# Side-chain recognition between a nanobody and a bacterial MIP18 family-like protein

A tryptophan sits in a loop near the C-terminus of the target, a bacterial MIP18 family-like domain-containing protein. Its broad indole ring directly follows two aspartates, placing a large nonpolar surface beside negative charge.

The target sequence: MGVESDEQYRQGTGRMTDQVQNREESLREALRVVIDPEIGMNVVELGLIRGIEIHEDRAHITMIMTTPFCPYAPQLLEQVRRTAQEFLNLPTTIEMGLEMWDPSMMEDGAADDWGLF

The starting binder, a 123-residue nanobody: EVQLVESGGGLVQPGGSLTLSCAASGFTFSSSRIAWYRQAPGKKRELVAYIFRFGLILYMDSVKGRFTISRDNAKNSVYLQMNSLRAEDTAVYYCAKPAGDRMSLRVEKMAYWGQGTLVTVSS

Co-folded model of the target and the binder:
């Protein structure tokens, strides 16, 4: 049980863990091309992407809408699903979450132009 | 030609109520975003409420619970119901329509304005 082997293994594992977390962050960056038609801001800065699950053979996304009766919801969900699938090169599914959207879910700084805070 | 015409302003006592109307023409109203702004004497024009085409509504914190914005697409109109009025609500109220697709509450991003309607809250 060599100390060098454990240290090299931990360093490699730590870098691998950072790369896995960076993949989720990179997906969020890729999803910023998808614009919410109600507000005209991207789905990530609005906080609409509520969950990202990346597995060895598939991915799953949970997303919400800014209003419960948006007629564009099916199109927006499909756009997010397709964008994620193309970015990850994995079969990707999507579902609509149950949370009610609120402006406090937006990324820090996204509402600066809103003047509400 | 885009036109926004406010009405319903007047003199009211503190604690009173008023309903403002904004009649719109010259654009597809049902797909538009419309805001109410106000400007008190000597102050900057500020957002009051913003209504989106599919039912999203935003309020300034100082009016939440007292003011209600609504729209009637059949009448091409937006309304502002103002309850529990206070002296600090005294202002000229304007309806406005943004220029672009990206949301902004900044006054300079509004492309069209109505003429305004005066609300005076005084005992």
């Amino acid at each position: 049980m060599g100390v060098e082997s454990d240290e090299q293994y931990r360093q490699g594992t730590g870098r691998m863990t950072d790369q896995v977390q960076n993949r989720e962050e990179s997906l969020r960056e890729a999803l910023r091309v998808v614009i919410d038609p109600e507000i005209g801001m991207n789905v990530v800065e609005l906080g609409l992407i509520r969950g990202i699950e990346i597995h060895e053979d598939r991915a799953h996304i949970t997303m919400i809408m800014t209003t419960p009766f948006c007629p564009y919801a099916p199109q927006l969900l499909e756009q997010v699903r397709r964008t994620a699938q193309e970015f990850l090169n994995l079969p990707t599914t999507i579902e609509m979450g149950l949370e009610m959207w609120d402006p406090s879910m937006m990324e820090d700084g996204a509402a600066d132009d809103w003047g509400l805070f | 030609e885009v036109q926004l015409v406010e009405s319903g302003g007047g003199l009211v006592q503190p604690g009173g109520s008023l309903t403002l109307s904004c009649a719109a023409s010259g654009f597809t109203f049902s797909s538009s975003r419309i805001a109410w702004y106000r400007q008190a004497p000597g102050k900057k024009r500020e957002l009051v409420a913003y209504i989106f085409r599919f039912g999203l509504i935003l309020y300034m914190d100082s009016v939440k619970g007292r003011f209600t914005i609504s729209r009637d697409n059949a009448k091409n109109s937006v309304y502002l119901q103002m309850n529990s009025l206070r002296a600090e609500d005294t202002a000229v109220y304007y309806c406005a329509k943004p220029a672009g697709d990206r949301m902004s509450l900044r006054v300079e991003k509004m492309a069209y304005w109505g003429q305004g309607t005066l609300v005076t809250v005084s005992s």

Numbering is sequential along each chain and follows no antibody scheme. All structures and effects on binding are computed, so they are plausible estimates rather than measurements. Each candidate makes one replacement in the working design, the best binder so far, and is compared with it.

## 1. F54Y

When introduced into the binder's CDR2, F54Y is predicted to improve binding. The starting design has no reliable placement on the target, whereas Tyr54 now rests against target Pro37, Glu38, Pro71 and Tyr72 and hydrogen-bonds through its backbone to Glu38. Aromatic rings pair well with proline, but phenylalanine also has a ring, and these contacts do not explain the hydroxyl's benefit. This candidate becomes the working design.

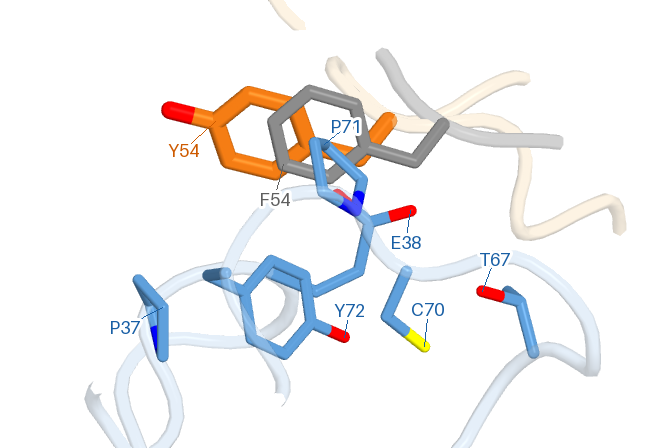
F54Y, with the old side chain gray, the new one orange, and target residues including Pro37, Glu38, Pro71 and Tyr72 blue. The close-ups each come from a single predicted structure, whose polar contacts are dashed; a bond that most other predictions lack is treated as absent in the text.

## 2. L56E

The CDR2 replacement L56E greatly weakens predicted binding. Leu56 lies against target Glu38, Ile39, Thr66, Thr67 and Trp101, with a backbone hydrogen bond to Glu38. With glutamate, no dependable complex emerges, probably because a carboxylate is unwelcome in a partly nonpolar site beside another acid. Leu56 stays.

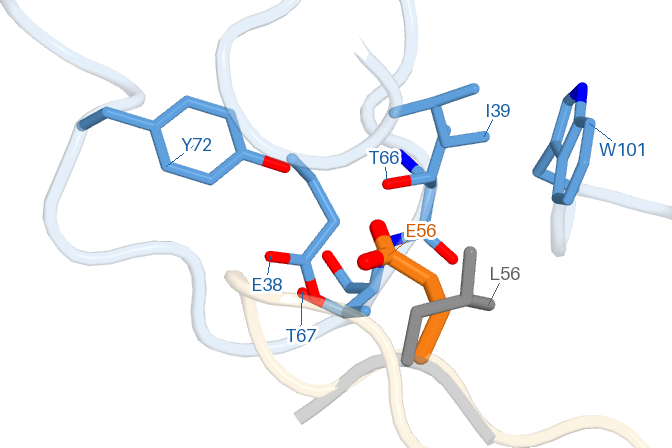
L56E, overlaid on the earlier design's pose, near target Glu38, Ile39 and Trp101.

## 3. L56R

In the computed comparison, L56R leaves binding about unchanged. Arg56 gives up leucine's packing, keeps the backbone bond to target Glu38 and adds a hydrogen bond to the backbone of target Thr66, while CDR3 both gains and loses contacts. The position thus appears to tolerate positive charge much better than negative. With no clear gain, the working design keeps leucine.

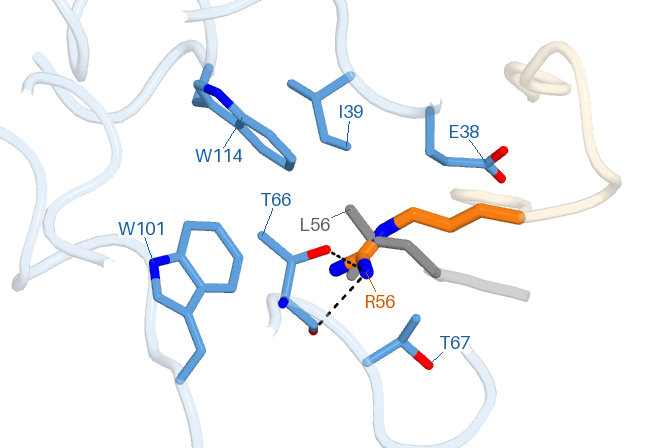
L56R beside target Glu38, Ile39, Thr66 and Trp101.

## 4. R102N

Predicted binding under R102N, in CDR3, is impaired. Arg102 forms a salt bridge with target Asp113, and with asparagine the binder's placement becomes uncertain. A short, neutral amide presumably cannot stand in for that charge pairing, and arginine is retained.

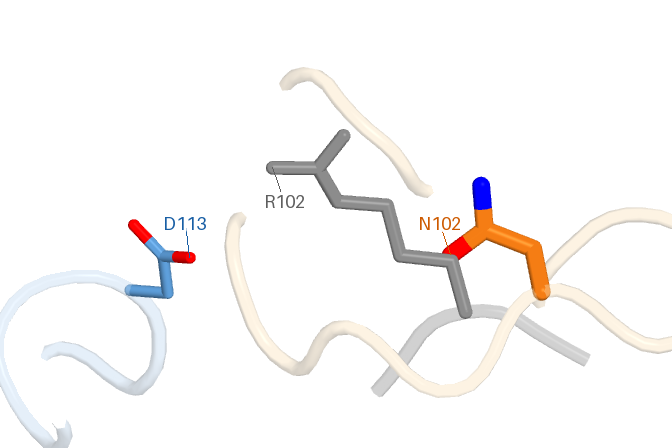
R102N beside target Asp113.

## 5. L58K

In terms of predicted binding, L58K is a step backward from the working design. Leu58 of CDR2 leans on target Trp114, while the lysine candidate finds no settled orientation. The indole seems to prefer a branched hydrocarbon here to a flexible, charged chain. Leu58 remains.

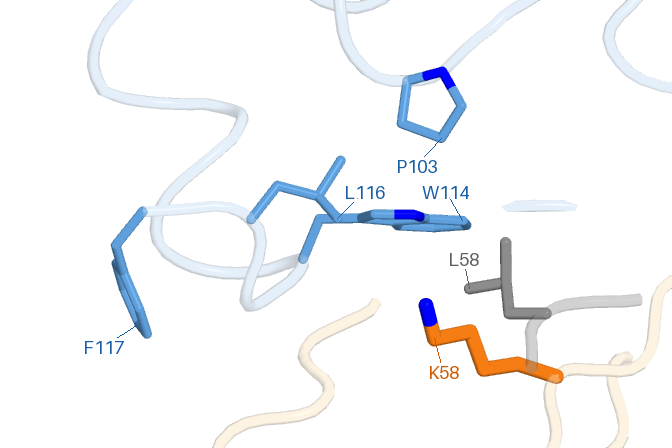
L58K near target Trp114, Leu116 and Phe117.

## 6. Y54S

When the binder is modified through Y54S, its expected affinity falls sharply. Tyr54 spans target Pro37, Glu38, Pro71 and Tyr72, but serine yields no trustworthy complex. A hydroxyl without the ring is probably too small to bridge these two stretches of the target. Tyrosine is kept.

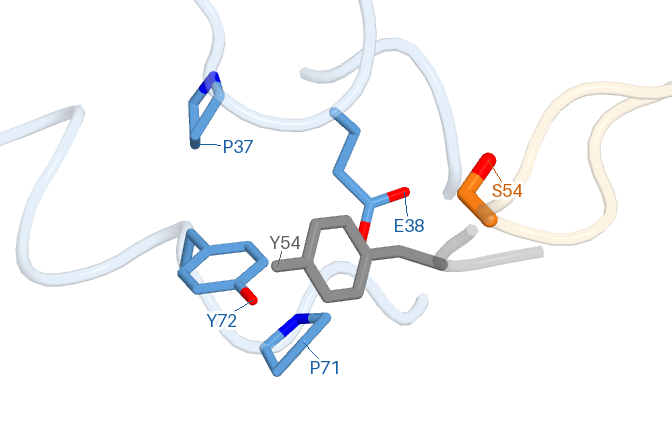
Y54S among target Pro37, Glu38, Pro71 and Tyr72.

## 7. Y54R

Introduced at the same position, Y54R severely impairs modelled binding. Tyrosine's contacts give way to an uncertain docking. Although arginine is large and could in principle pair with target Glu38, its flexible chain appears a poor substitute for a ring against the target's prolines. The candidate is set aside.

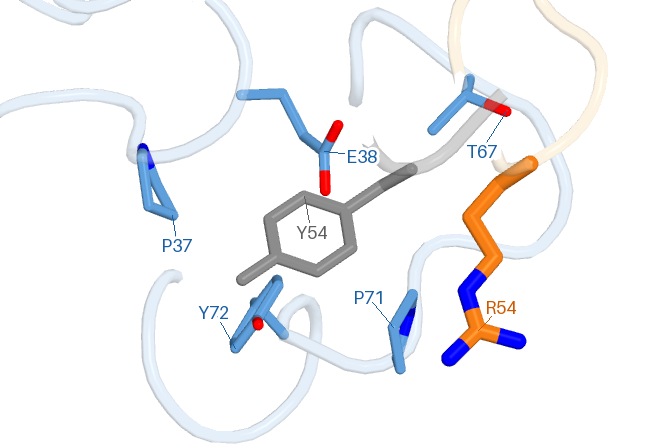
Y54R near target Pro37, Glu38, Pro71 and Tyr72.

## 8. R33H

The CDR1 replacement R33H greatly weakens predicted binding. Arg33 hydrogen-bonds to the backbone of target Glu38 and Ile39 and also lies against Ile39. Histidine leaves the complex poorly defined, plausibly because it lacks arginine's reach and array of hydrogen-bond donors. Arg33 stays.

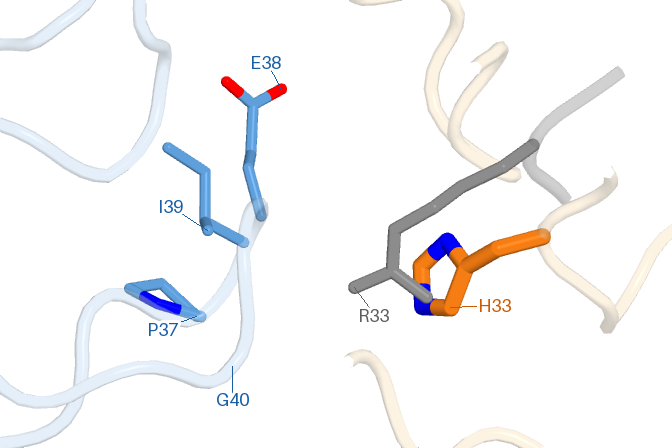
R33H beside target Pro37, Glu38, Ile39 and Gly40.

## 9. R53Y

The computation predicts that R53Y, in CDR2, weakens binding. Arg53 rests against target Glu38, whereas the tyrosine candidate cannot be placed reliably. A broad, rigid ring may fit this spot less readily than a flexible chain. The replacement is not carried forward.

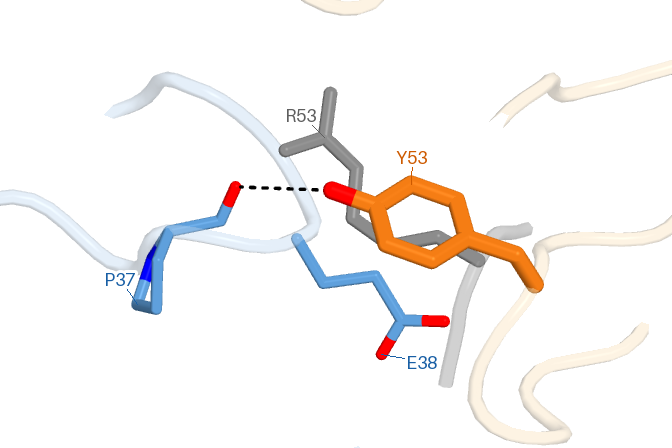
R53Y beside target Pro37 and Glu38.

## 10. Y54T

Predicted binding under Y54T is severely impaired. Tyrosine's fit against target Pro37, Glu38, Pro71 and Tyr72 gives way to no convincing arrangement. Threonine offers one methyl group more than serine, which is apparently still too little surface. Tyr54 remains.

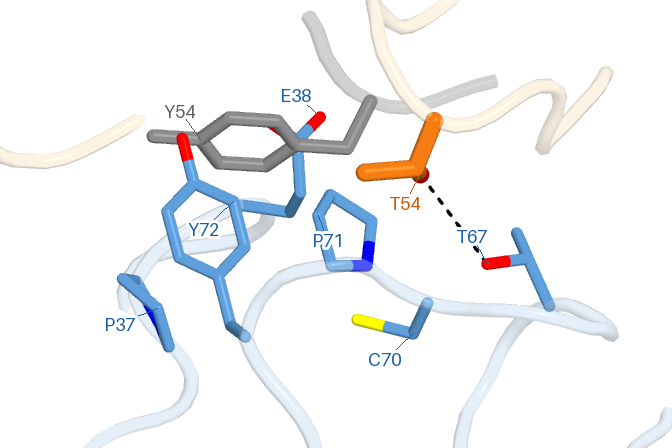
Y54T among target Pro37, Glu38, Pro71 and Tyr72.

## 11. S104G

For predicted binding, S104G in CDR3 is neither a clear gain nor a clear loss. Ser104 hydrogen-bonds to the backbone of target Asp113, while glycine makes no persistent contact. Among other shifts, binder Arg102 loses its salt bridge to Asp113 and binder Arg106 gains a backbone bond to it. The loop seems able to trade one contact for another, and the working design keeps serine.

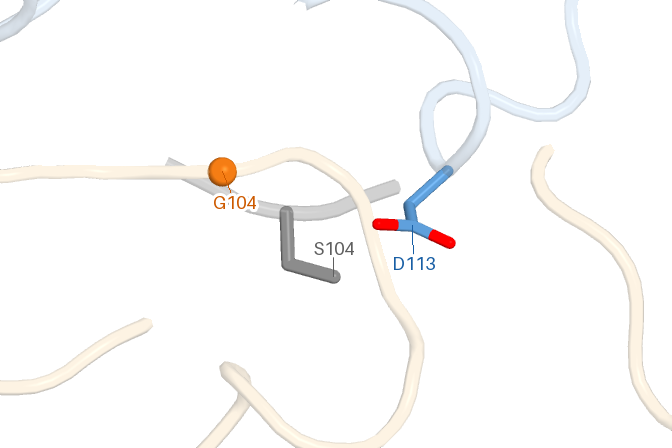
S104G beside target Asp113.

## 12. Y54N

With Y54N, the binder's expected affinity falls steeply. Where tyrosine lies across the target's Pro37 and Pro71, asparagine gives no well-defined complex. Its amide can form hydrogen bonds, but polarity alone does not seem to replace the ring's packing. Tyrosine is retained.

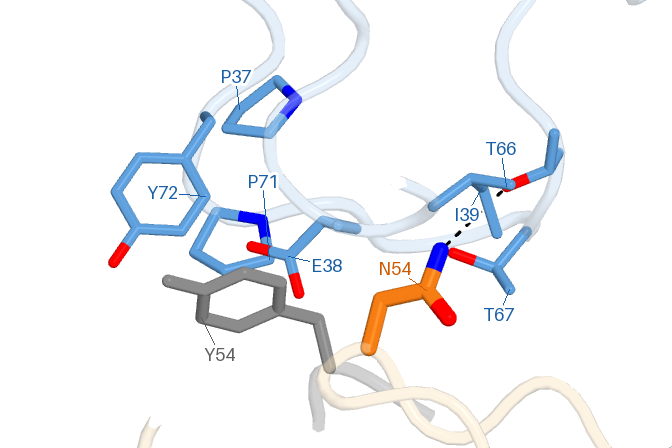
Y54N near target Pro37, Glu38, Pro71 and Tyr72.

## 13. R33Q

When introduced into this binder, R33Q is predicted to impair binding severely. Arg33 engages the backbone of target Glu38 and Ile39, and with glutamine the docking becomes doubtful. Like histidine, glutamine can donate hydrogen bonds, which suggests that arginine's length or charge also matters. The working design is unchanged.

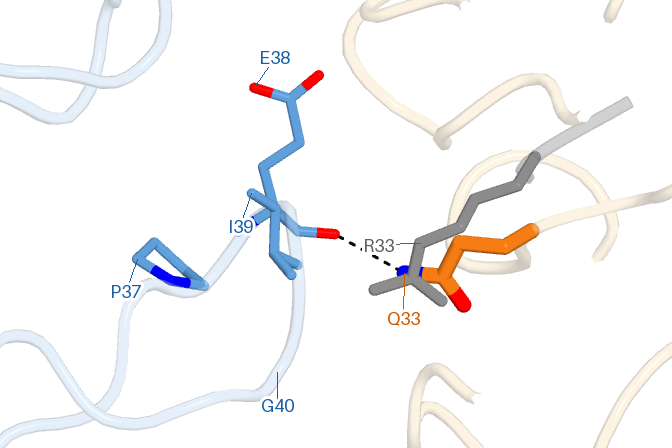
R33Q beside target Pro37, Glu38, Ile39 and Gly40.

## 14. F52Y

The CDR2 replacement F52Y greatly weakens modelled binding. Phe52 presses against target Glu38 and Ile39, while the tyrosine candidate has no dependable placement. The added hydroxyl may be crowded, or buried without a partner. The same chemical change is favored at position 54, so its value depends on the surroundings. Phe52 stays.

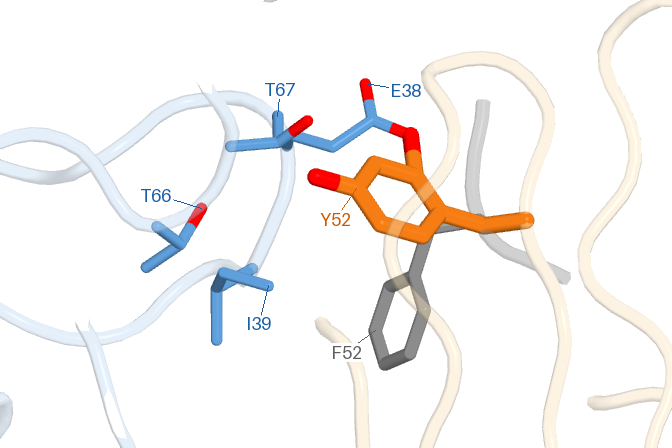
F52Y near target Glu38, Ile39, Thr66 and Thr67.

## 15. R53M

In the computed comparison, R53M strengthens binding. Methionine lies against target Glu38 as arginine does, and since arginine makes no salt bridge there, a flexible, uncharged chain may be all the site needs.

Elsewhere, binder Met103 and Leu105 gain backbone-to-backbone hydrogen bonds with target Ile39 and Asp113, respectively. Binder Tyr54 loses contact with target Pro37, and binder Leu56 with target Glu38. The benefit may therefore come partly from a reseating of the interface. This candidate becomes the working design.

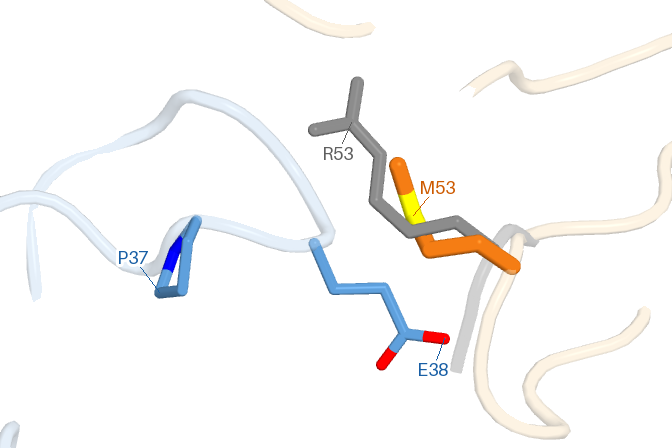
R53M beside target Pro37 and Glu38.

## 16. L105T

Predicted binding under L105T, in CDR3, is greatly improved. Threonine preserves leucine's backbone bond with target Asp113 and its contact with target Trp114, and adds a side-chain hydrogen bond to the Asp113 backbone. Its hydroxyl and methyl group probably suit a spot where polar backbone adjoins an indole. Binder Leu56 also shifts its packing from target Ile39 to Trp114. Thr105 joins Met53 and Tyr54 in the working design.

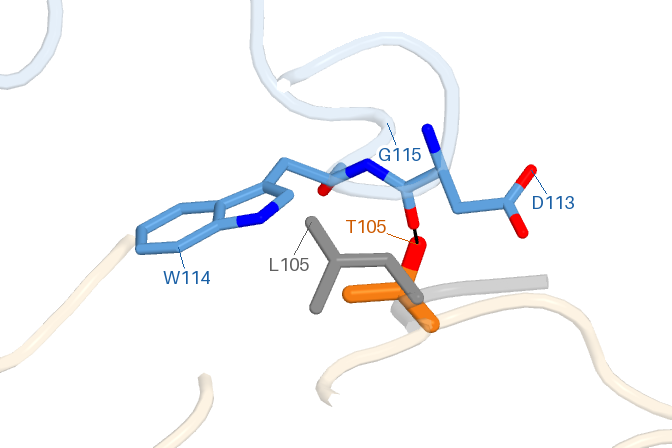
L105T beside target Asp113, Trp114 and Gly115.

## 17. R33Y

In terms of predicted binding, R33Y is a large step backward. Arg33 at this stage hydrogen-bonds to the backbone of target Glu38, whereas Tyr33 makes no lasting contact. Binder Met53 also loses its backbone bond to Glu38, and a new bond from binder Thr105 to target Gly115 apparently does not compensate. Arginine again seems best shaped to reach the target backbone, and it stays.

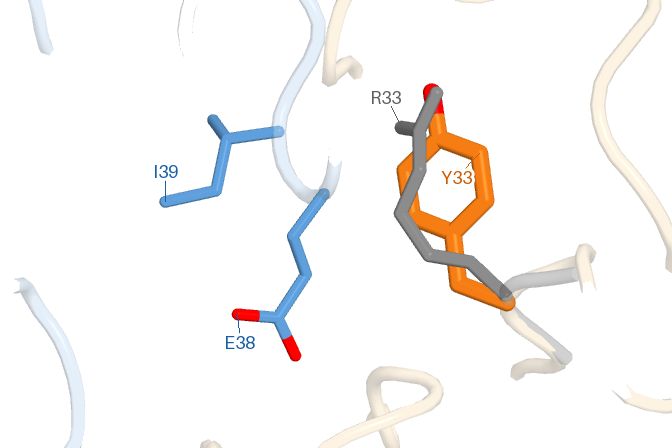
R33Y beside target Glu38 and Ile39.

## 18. Y54T

When Y54T is made again, now alongside Met53 and Thr105, expected affinity falls. This time the complex remains defined. Thr54 keeps the backbone bond to target Glu38, touches Glu38 and Pro71, and adds another hydrogen bond to Glu38, but it does not reach target Tyr72. The extra bond seems worth less than the ring's packing, although the improved surroundings may soften the loss compared with candidate 10. Tyr54 is kept.

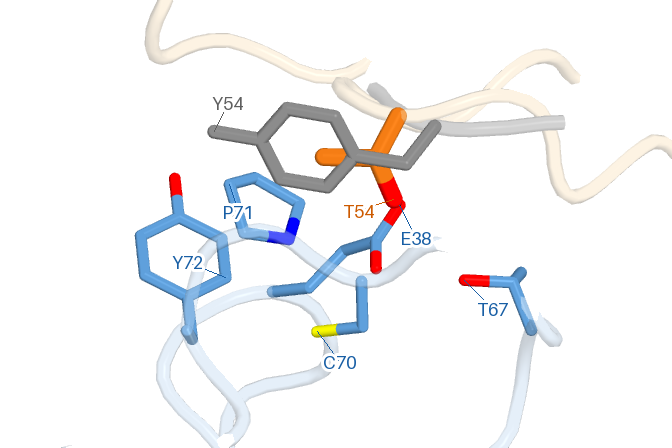
Y54T near target Glu38, Pro71 and Tyr72.

## 19. R102V

Introduced into CDR3, R102V severely impairs predicted binding. In the current working design, Arg102 lies along target Gly40 and Met41 and forms its salt bridge with target Glu45. Valine holds no steady contact, and several CDR2 contacts rearrange. As with asparagine, the likely deficit is a long, positive side chain able to reach a target acid. Arginine remains.

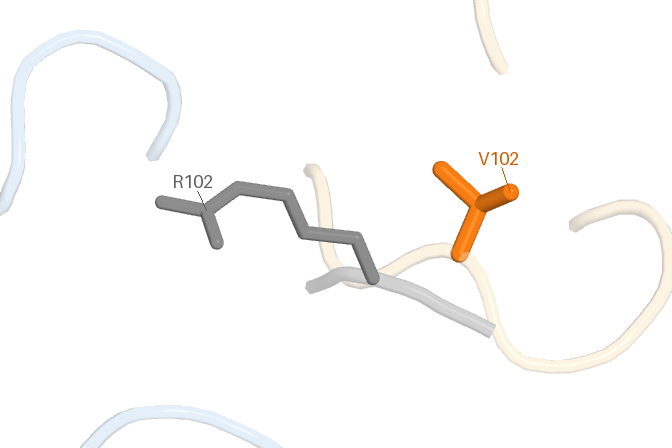
R102V, with the earlier binder overlaid on the new pose and no target residue near enough to be drawn.

## What the target asks of a binder

The best design overall carries F54Y, R53M and L105T. It is predicted to bind far better than the start, with a confidently modelled interface.

Its sequence: EVQLVESGGGLVQPGGSLTLSCAASGFTFSSSRIAWYRQAPGKKRELVAYIFMYGLILYMDSVKGRFTISRDNAKNSVYLQMNSLRAEDTAVYYCAKPAGDRMSTRVEKMAYWGQGTLVTVSS

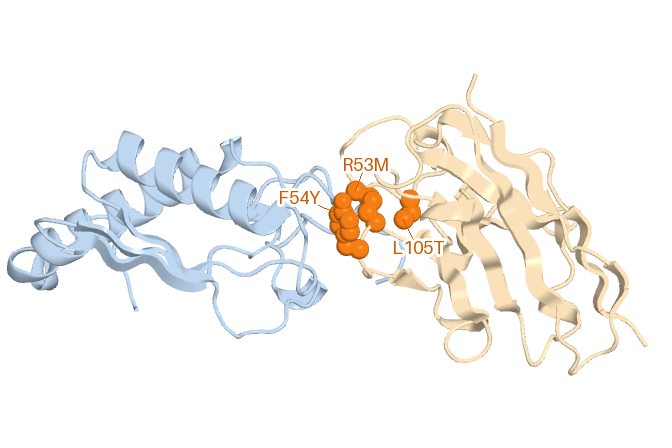
The whole final complex, with the target pale blue, the binder pale orange and the side chains that differ from the start as orange spheres.

The predictions favor a binder that grips two target loops, one around Glu38 and Ile39 and the other around Asp113 and Trp114. At the first, they favor binder Arg33 to reach the target backbone, a flexible, uncharged Met53 against Glu38, and Tyr54 to extend the contact to target Pro71 and Tyr72. Binder Arg102 supplies a long, positive partner for nearby target Glu45.

At the second loop, the models gather the binder's nonpolar Phe52, Leu56, Leu58 and Met103 around Trp114. They prefer threonine to leucine at binder position 105, where it both touches the indole and hydrogen-bonds to the Asp113 backbone.

Arginine at binder position 56 and glycine at 104 appear tolerated in the design where they are tried. The predictions disfavor replacing Arg33 or Arg102, exchanging Tyr54 for a small or charged residue, and placing tyrosine at 52 or 53, glutamate at 56 or lysine at 58.